# Mutating a nanobody against a bacterial CdiI immunity protein

The target was a bacterial CdiI immunity protein domain-containing protein.

Target sequence: MRVGKHTIFMIKFITDFINGEIERYFFDLDYSAYVIEHFPHMEYENSELADKFAHTVDRAYELGTSPGLSDEEFRMEIANAFNEWLGEKRPNLI

Starting nanobody (VHH), numbered sequentially along the chain: QVQLVESGGGMVQPGGSLRLSCAASGFISQYAWMSWVRRAPGKGPEWVSTILSGYGITSYADSVKGRFTISRDNAKNTLYLQMNSLKPEDTALYYCAREYLRLGKPAFDHWGQGTQVTVSS

The predicted pose of the binder on its target:
């Protein structure tokens, strides 16, 4: 599976949140802008992987903006979606 | 607390090979990005390569693509950099570090002490 620099950027941004390097407030501040900027390029890099991002991580983000989740619960839901996105295969850069 | 220790540096002739190791003491998250960064004499830090620990996703600086390979041995909690076709411009002190984003750009912490690579005829 091939991964380009835009997909790598989004992976790093999401893992920084999962790892606690970015608090929820700052994650929310940047998330939509980064998706807008990077997603079209991610589609060019690997359309199947980009589509899977939309149905896993982006879906989990959208649902997690609803009331009822703590920041820690939301972080866990993002981590679960991240594992669904990338867990079956290890992407490599060419 | 994670401590990182680099090793495997040395002197080689141009075209030679070396394998650097980065031994970690303590837990490395599967979501952590681990990187090799180098400092040539009189220059600032230059990012070399990065791997996402639990997924094996790799990235390389253009100057080393096709010559260097980053990898990880989960059982030994050790990061590697296989360096082939070495050039004099690869001469530097090589560090491993944890990588994260700061203001949309790479930042590094948990620096090791570094291991010297010298490529000269």
């Amino acid at each position: 599976m091939r991964v380009g620099k835009h997909t790598i950027f989004m992976i790093k941004f999401i893992t920084d949140f999962i790892n606690g390097e970015i608090e929820r407030y700052f994650f929310d501040l940047d998330y939509s802008a980064y998706v807008i900027e990077h997603f079209p390029h991610m589609e060019y890099e690997n359309s199947e992987l980009a589509d899977k991002f939309a149905h896993t991580v982006d879906r989990a983000y959208e649902l997690g903006t609803s009331p009822g989740l703590s920041d820690e619960e939301f972080r866990m839901e993002i981590a679960n979606a991240f594992n669904e996105w990338l867990g079956e295969k290890r992407p490599n850069l060419i | 607390q994670v401590q990182l220790v680099e090793s495997g540096g040395g002197m080689v002739q141009p075209g030679g090979s070396l394998r650097l190791s980065c031994a970690a003491s303590g837990f490395i998250s599967q979501y952590a990005w681990m990187s090799w960064v180098r400092r040539a004499p009189g220059k600032g830090p230059e990012w070399v390569s990065t791997i996402l620990s639990g997924y094996g996703i790799t990235s390389y600086a253009d100057s080393v693509k096709g010559r260097f390979t980053i990898s990880r041995d989960n059982a030994k909690n050790t990061l590697y950099l296989q360096m082939n076709s070495l050039k004099p411009e690869d001469t530097a002190l090589y560090y491993c570090a944890r990588e994260y984003l700061r203001l949309g750009k790479p930042a590094f912490d948990h620096w090791g002490q570094g291991t010297q690579v010298t490529v000269s005829s």

All structures and binding outcomes here were predicted from modeled complexes, not measured.

## 1. G104→E

Much weaker binding was computed for G104→E, in the binder's CDR3, so the starting design remained the reference, the best design so far. The glycine had only grazed target F9 and Y34. With glutamate, the binder could not be placed reliably on the target. There may have been little room for a charged side chain beside those aromatic rings.

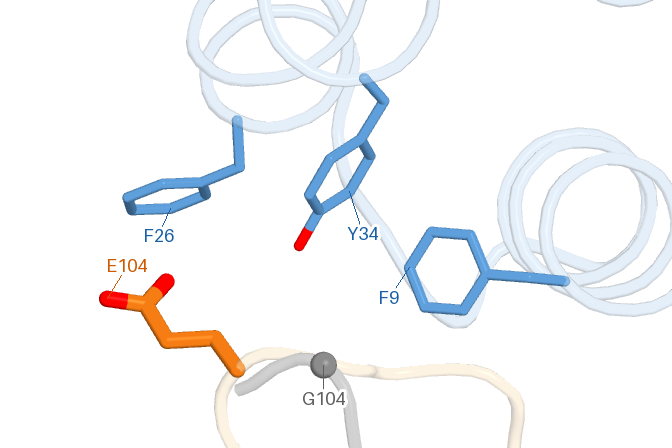
G104→E overlaid on the reference pose, with the old residue in gray, the new side chain in orange and target F9, F26 and Y34 in blue. Here and below, any dashes link polar atoms that lie close in one sampled model; a bond that most other predictions lack is treated as absent in the text.

## 2. L52→I

Against the reference, the CDR2 mutation L52→I was predicted to be far worse and was dropped. The leucine had made only light contact with target I11, T15 and F82, and the variant gave no trustworthy complex. Isoleucine branches closer to the backbone, so it may have disturbed the loop despite its similar size and hydrophobicity.

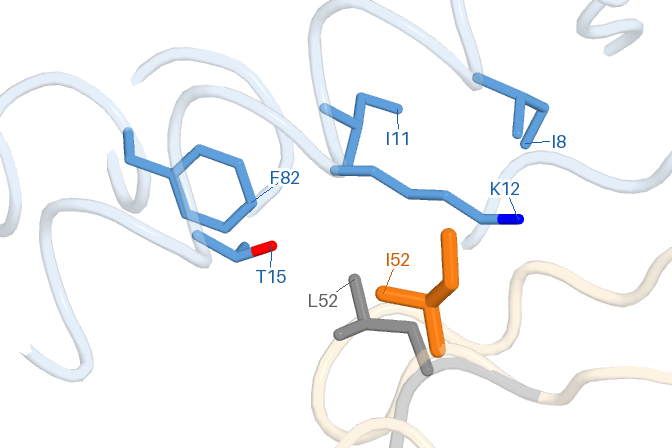
L52→I overlaid on the reference pose, near target I11, T15 and F82.

## 3. L101→K

After L101→K in CDR3, the binder was expected to bind more loosely, and the reference stood. Leucine had packed against target F9, K12 and F13, with a backbone hydrogen bond to D16. Lysine kept only the packing against target K12, bringing like charges together, and their repulsion plausibly drove the loss. The pose also shifted: binder Y55 gained contact with target G87, but binder Y31 left target T15, and binder R98 lost its salt bridge to target E21.

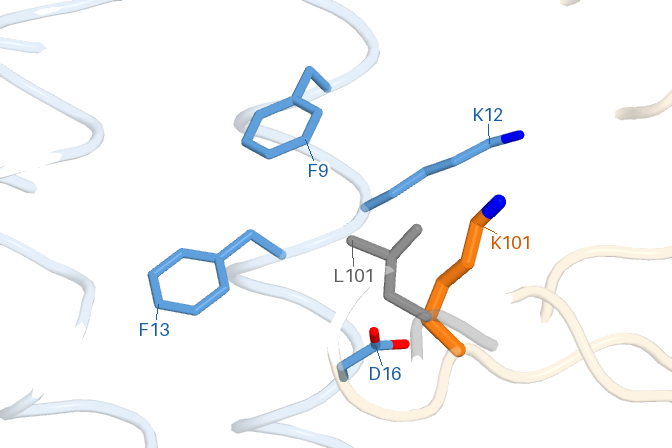
L101→K beside target F9, K12, F13 and D16.

## 4. Y100→F

The CDR3 variant Y100→F was predicted to be better able to bind the target and became the reference. Both rings lay at the fringe of target D16 and E21, so the contacts did not explain the gain. The only chemical change was removal of the tyrosine hydroxyl.

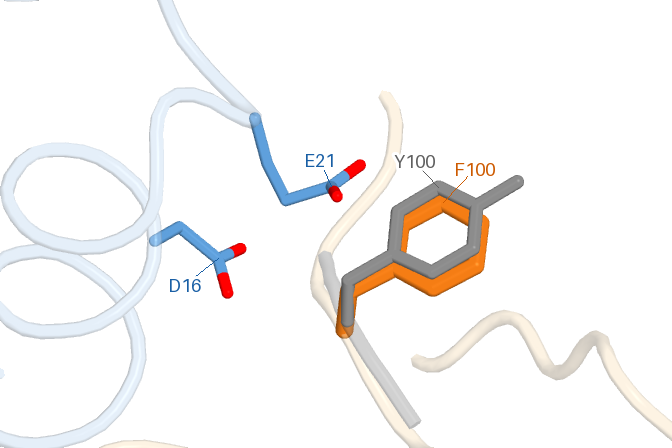
Y100→F beside target D16 and E21.

## 5. Y55→F

Tighter binding was computed for Y55→F in CDR2, which joined F100 in the reference. Tyrosine had rested against target F82 and L86 and hydrogen-bonded to N83. Phenylalanine gave up that bond but kept the packing, and binder L52 now settled against target F82 too. This hydrophobic helix face seemed to reward nonpolar packing more than the hydrogen bond, which may have done little to repay the cost of taking a hydroxyl out of water.

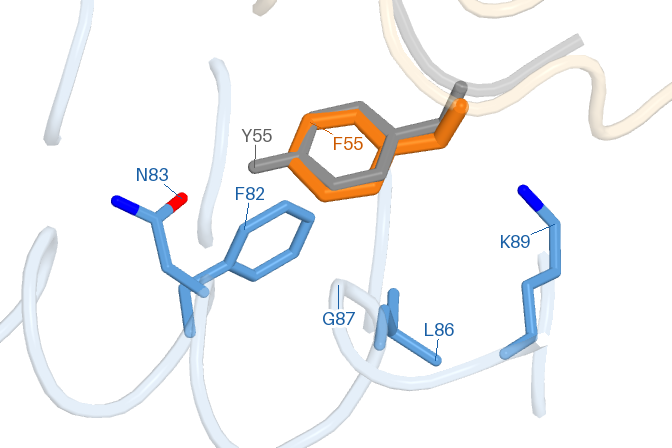
Y55→F beside target F82, N83 and L86.

## 6. F100→Y

Compared with the reference, F100→Y came out worse in the prediction, so phenylalanine stayed. The restored tyrosine packed against target E21, whereas phenylalanine had merely brushed D16 and E21. Closer contact therefore did not mean a better design. The cause remained unclear, but the preference for phenylalanine held with either Y or F at binder position 55.

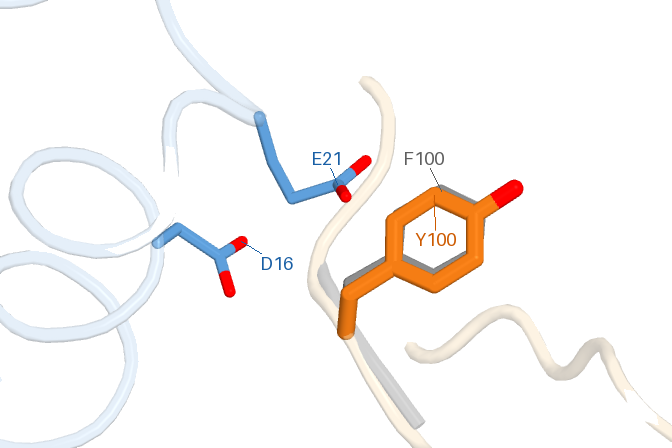
F100→Y beside target D16 and E21.

## 7. Y31→V

After Y31→V in CDR1, the binder was expected to bind far more loosely, and the mutation was rejected. Tyrosine had spanned target T15, I18, F82 and N83 and hydrogen-bonded to N83. Valine kept the backbone hydrogen bond to target N19 and the packing against T15 and F82, but no longer reached I18 or N83. Binder L101 also lost its hold on target F9. Valine was probably too short to bridge these helices as the ring had.

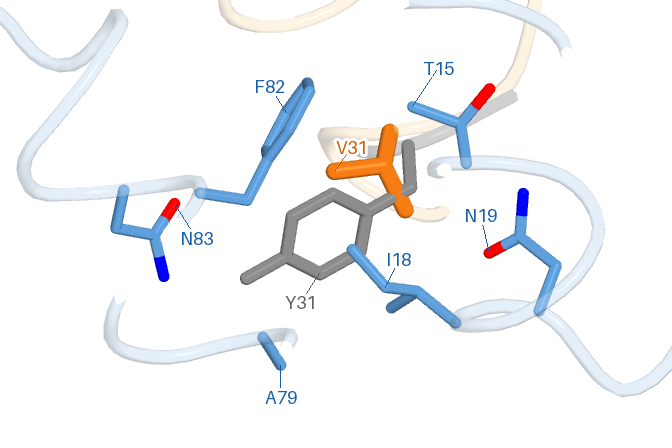
Y31→V among target T15, I18, N19, F82 and N83.

## 8. S29→R, I57→H and L101→I

The variant combining S29→R, I57→H and L101→I, one in each CDR, was predicted to be much less able to bind and was set aside. In the reference, binder S29 hydrogen-bonded to target N19, binder I57 leaned on target L86, and binder L101 covered target F9, K12 and F13. No dependable pose emerged, and the loss could not be assigned to any single mutation.

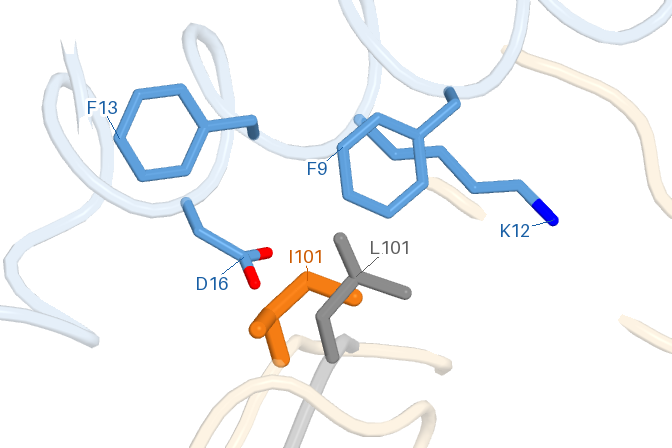
L101→I overlaid on the reference pose, near target F9, K12, F13 and D16.

## 9. T58→M

Much weaker binding was computed for T58→M in CDR2, leaving the reference unchanged. Threonine had only skimmed target I8, and methionine found no lasting partner. Nearby, however, binder L52 lost its packing against target F82, as did binder I57 against target L86. This suggested that T58 mattered indirectly, by helping to position its neighbors.

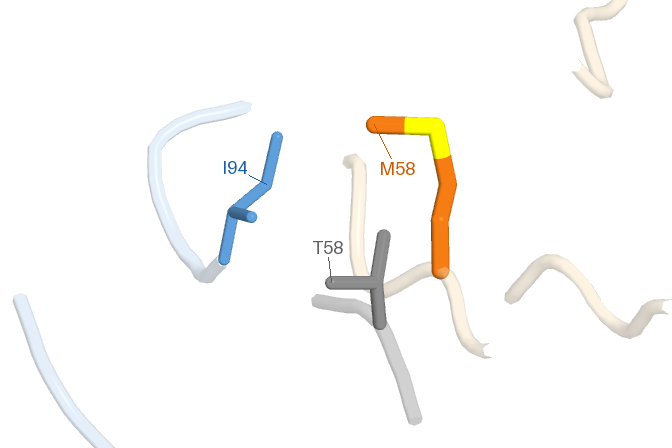
T58→M shown with target I94.

## 10. F55→P

Relative to the reference, F55→P was predicted to be far worse and was not kept. The phenyl ring had lain against target F82 and L86, and with proline the binding mode became uncertain. Proline both removes the aromatic surface and restricts the backbone, and either effect could have harmed CDR2.

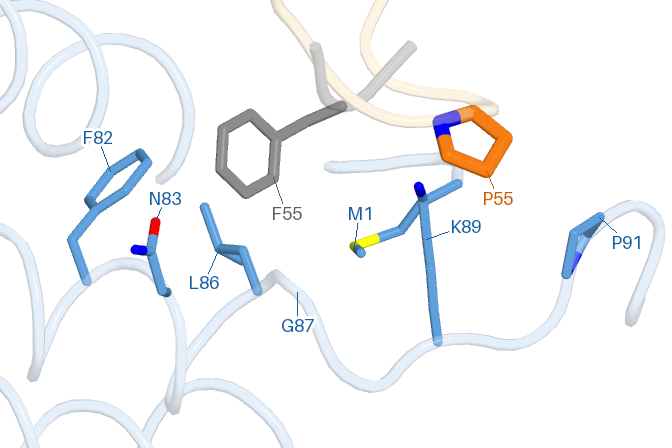
F55→P overlaid on the reference pose, near target F82, N83, L86 and G87.

## 11. I57→L, E99→D and L101→V

After I57→L, E99→D and L101→V, the binder was expected to bind much more loosely, and none was carried forward. Binder I57 had contacted target L86, binder E99 had formed a salt bridge with target K12, and binder L101 had packed against target F9, K12 and F13. The variant had no reliable placement. Each mutation preserved chemical class while altering reach or shape, so geometry may have mattered, though their effects could not be separated.

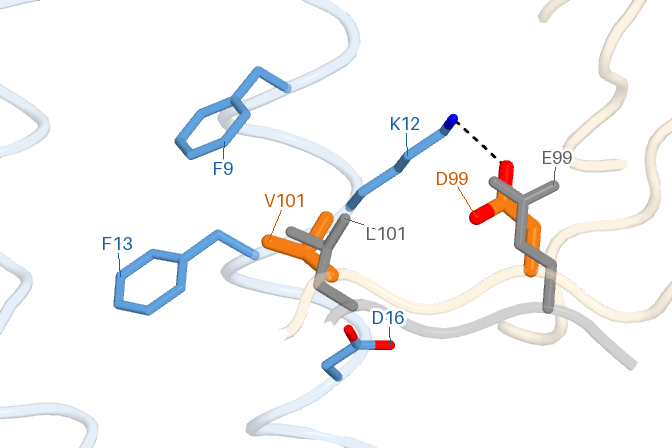
L101→V and E99→D beside target F9, K12, F13 and D16.

## 12. E99→W

The CDR3 variant E99→W was predicted to be far less able to bind, so glutamate remained. Its negative charge had paired with target K12, an interaction that a bulky, neutral indole cannot reproduce. No convincing complex was obtained, plausibly because of the missing salt bridge, crowding or both.

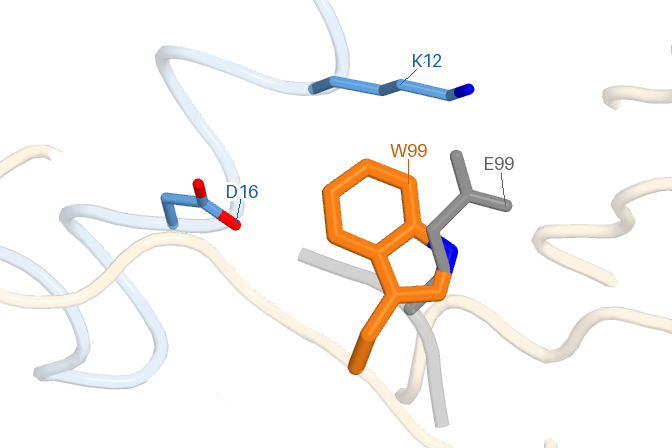
E99→W overlaid on the reference pose, near target K12 and D16.

## 13. Y31→G, E99→W and L101→Y

Much weaker binding was computed for Y31→G, E99→W and L101→Y together, and the reference held. The mutations removed the ring spanning target T15, I18, F82 and N83, removed the charge facing target K12, and enlarged the side chain beside target F9 and F13. The new contacts could not be modeled with confidence. Because E99→W alone had already been very damaging, this variant revealed little about the other two mutations.

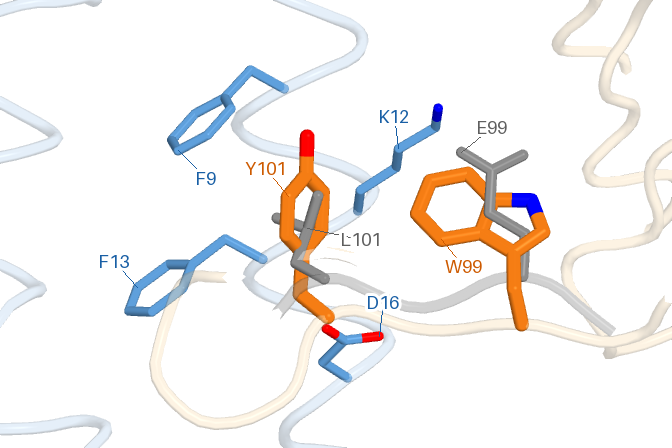
L101→Y and E99→W overlaid on the reference pose, near target F9, K12, F13 and D16.

## 14. I57→V

Set against the reference, I57→V in CDR2 was predicted to be far worse and was discarded. Isoleucine had packed against target L86, while valine made only glancing contact with target V3, I11 and L86. Being one carbon shorter apparently left it unable to fill this hydrophobic site.

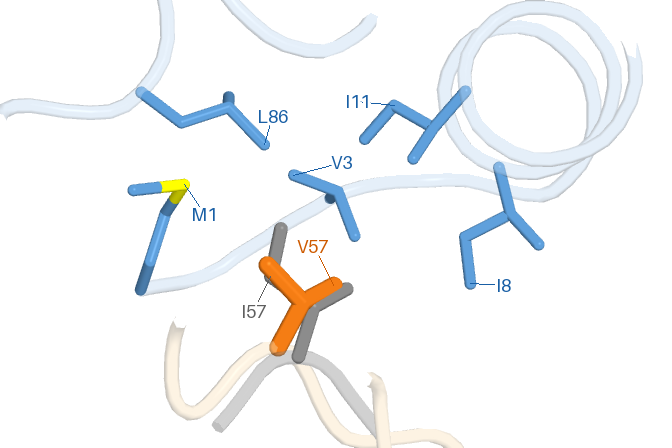
I57→V among target V3, I8, I11 and L86.

## 15. A32→S, F55→Y and P106→S

After A32→S, F55→Y and P106→S, the binder was expected to bind more loosely, so the reference was retained. Binder position 32 stayed in marginal contact with target N19, and binder S106 just reached target K12, where proline had had no consistent partner. Binder Y55 kept the packing against target F82 and L86 and regained the hydrogen bond to N83. That reversal of variant 5 could account for the decline, leaving the effects of the serines unknown.

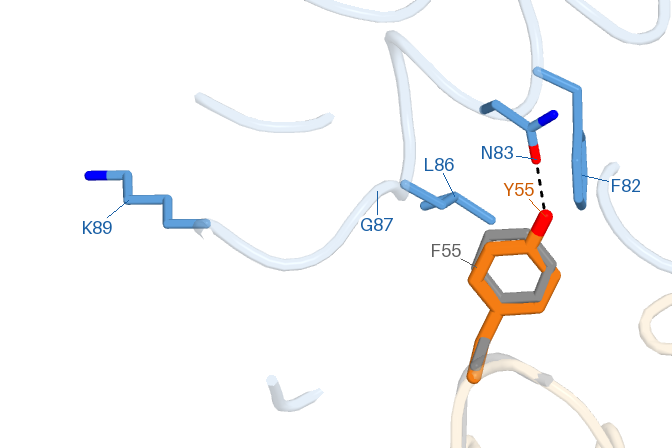
F55→Y beside target F82, N83 and L86.

## 16. Y31→F, F55→I and F100→N

The variant carrying Y31→F, F55→I and F100→N was predicted to be much less able to bind and went no further. It lacked the hydroxyl that had bonded to target N83, the ring that had covered target F82 and L86, and the ring near target D16 and E21. With no well-defined pose and no separate trial of these mutations, the cost of each stayed unresolved.

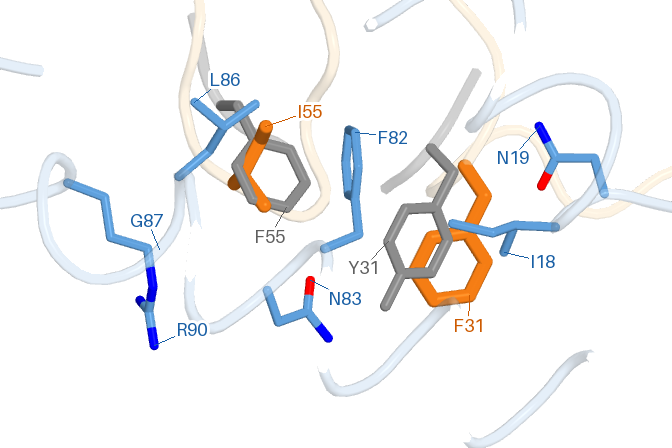
Y31→F and F55→I among target I18, N19, F82, N83 and L86.

## 17. S53→L, F55→W and L101→Q

Tighter binding was computed for S53→L, F55→W and L101→Q, and all three entered the reference. Binder position 53 had no persistent target contact before or after. Tryptophan kept the packing against target F82 and L86, extended it to N83 and K89, and hydrogen-bonded to the backbone of target G87. Glutamine gave up target F9 and F13 but packed against K12 and D16, retaining the backbone hydrogen bond to D16.

Elsewhere, binder Q30 gained packing and a hydrogen bond with target K89, and binder G54 formed a backbone-to-backbone hydrogen bond with target R90, while binder L52 lost its packing against target F82. Engaging the target loop beyond the helix may have outweighed the losses, but no mutation could be credited alone.

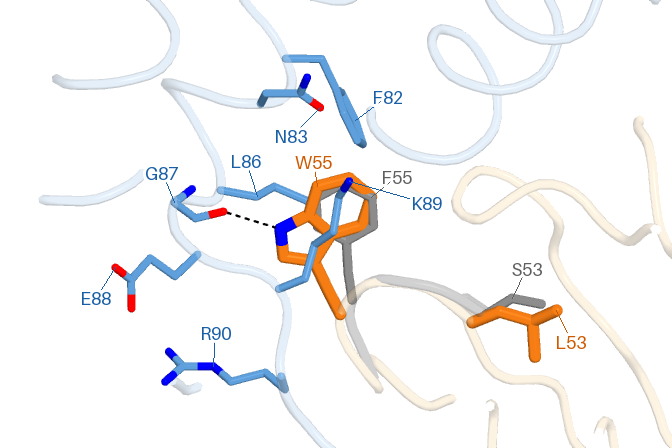
F55→W and S53→L shown with target F82, N83, L86, G87, K89 and R90.

## 18. S29→I, G54→D and I57→T

Against the updated reference, S29→I, G54→D and I57→T were together predicted to be far worse and were dropped. Binder S29 had hydrogen-bonded to target N19, binder G54 to the backbone of target R90, and binder I57 had nestled among target V3, I8 and L86. The variant could not be positioned with confidence. Losing the serine hydroxyl, losing glycine's flexibility or putting a polar group into a hydrophobic site could each have contributed.

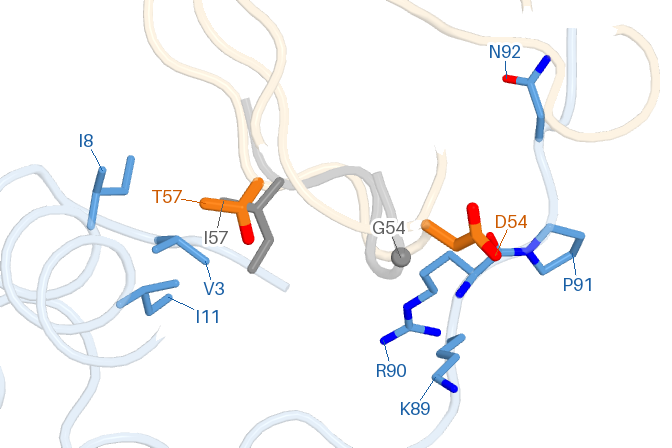
I57→T and G54→D overlaid on the reference pose, near target V3, I8, K89 and R90.

## The resulting design and what the predictions favored

Variant 17 was the best overall and was predicted to bind far better than the start, from which it differed by S53→L, Y55→W, Y100→F and L101→Q. Its interface was modeled with confidence.

Final sequence: QVQLVESGGGMVQPGGSLRLSCAASGFISQYAWMSWVRRAPGKGPEWVSTILLGWGITSYADSVKGRFTISRDNAKNTLYLQMNSLKPEDTALYYCAREFQRLGKPAFDHWGQGTQVTVSS

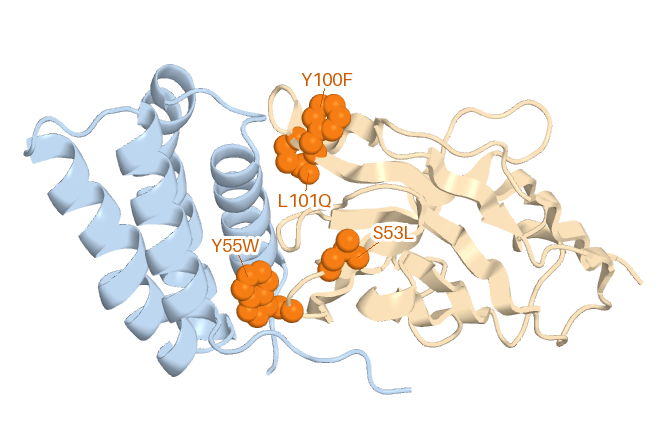
The whole final complex, with the target in pale blue, the binder in pale orange and side chains that differ from the start as orange spheres.

The predictions favored large aromatic and hydrophobic side chains against the target's helices. Binder Y31 bridged target T15 and I18 to F82 and N83, while binder W33, never mutated, packed against target I11 and K12 and hydrogen-bonded to T15. Binder position 55 suited an aromatic ring over target F82 and L86: phenylalanine beat tyrosine, and tryptophan belonged to the best combination. Binder position 57 favored the full reach of isoleucine.

Polar contacts surrounded this core. Binder E99 and R98 paired with target K12 and E21, respectively, and binder S29 bonded to target N19. Binder Q30, G54 and framework R72 held the target loop at K89 and R90. In CDR3, phenylalanine was preferred to tyrosine at position 100, and position 101 accommodated leucine or, in combination, neutral glutamine.

The predictions argued against placing lysine at binder position 101 beside target K12, trading the charge of binder E99 for bulk, shrinking binder Y31 or I57, and putting proline at position 55. They also favored leaving binder L52, T58 and G104 alone, since the single mutation tried at each was very costly despite their modest contact with the target.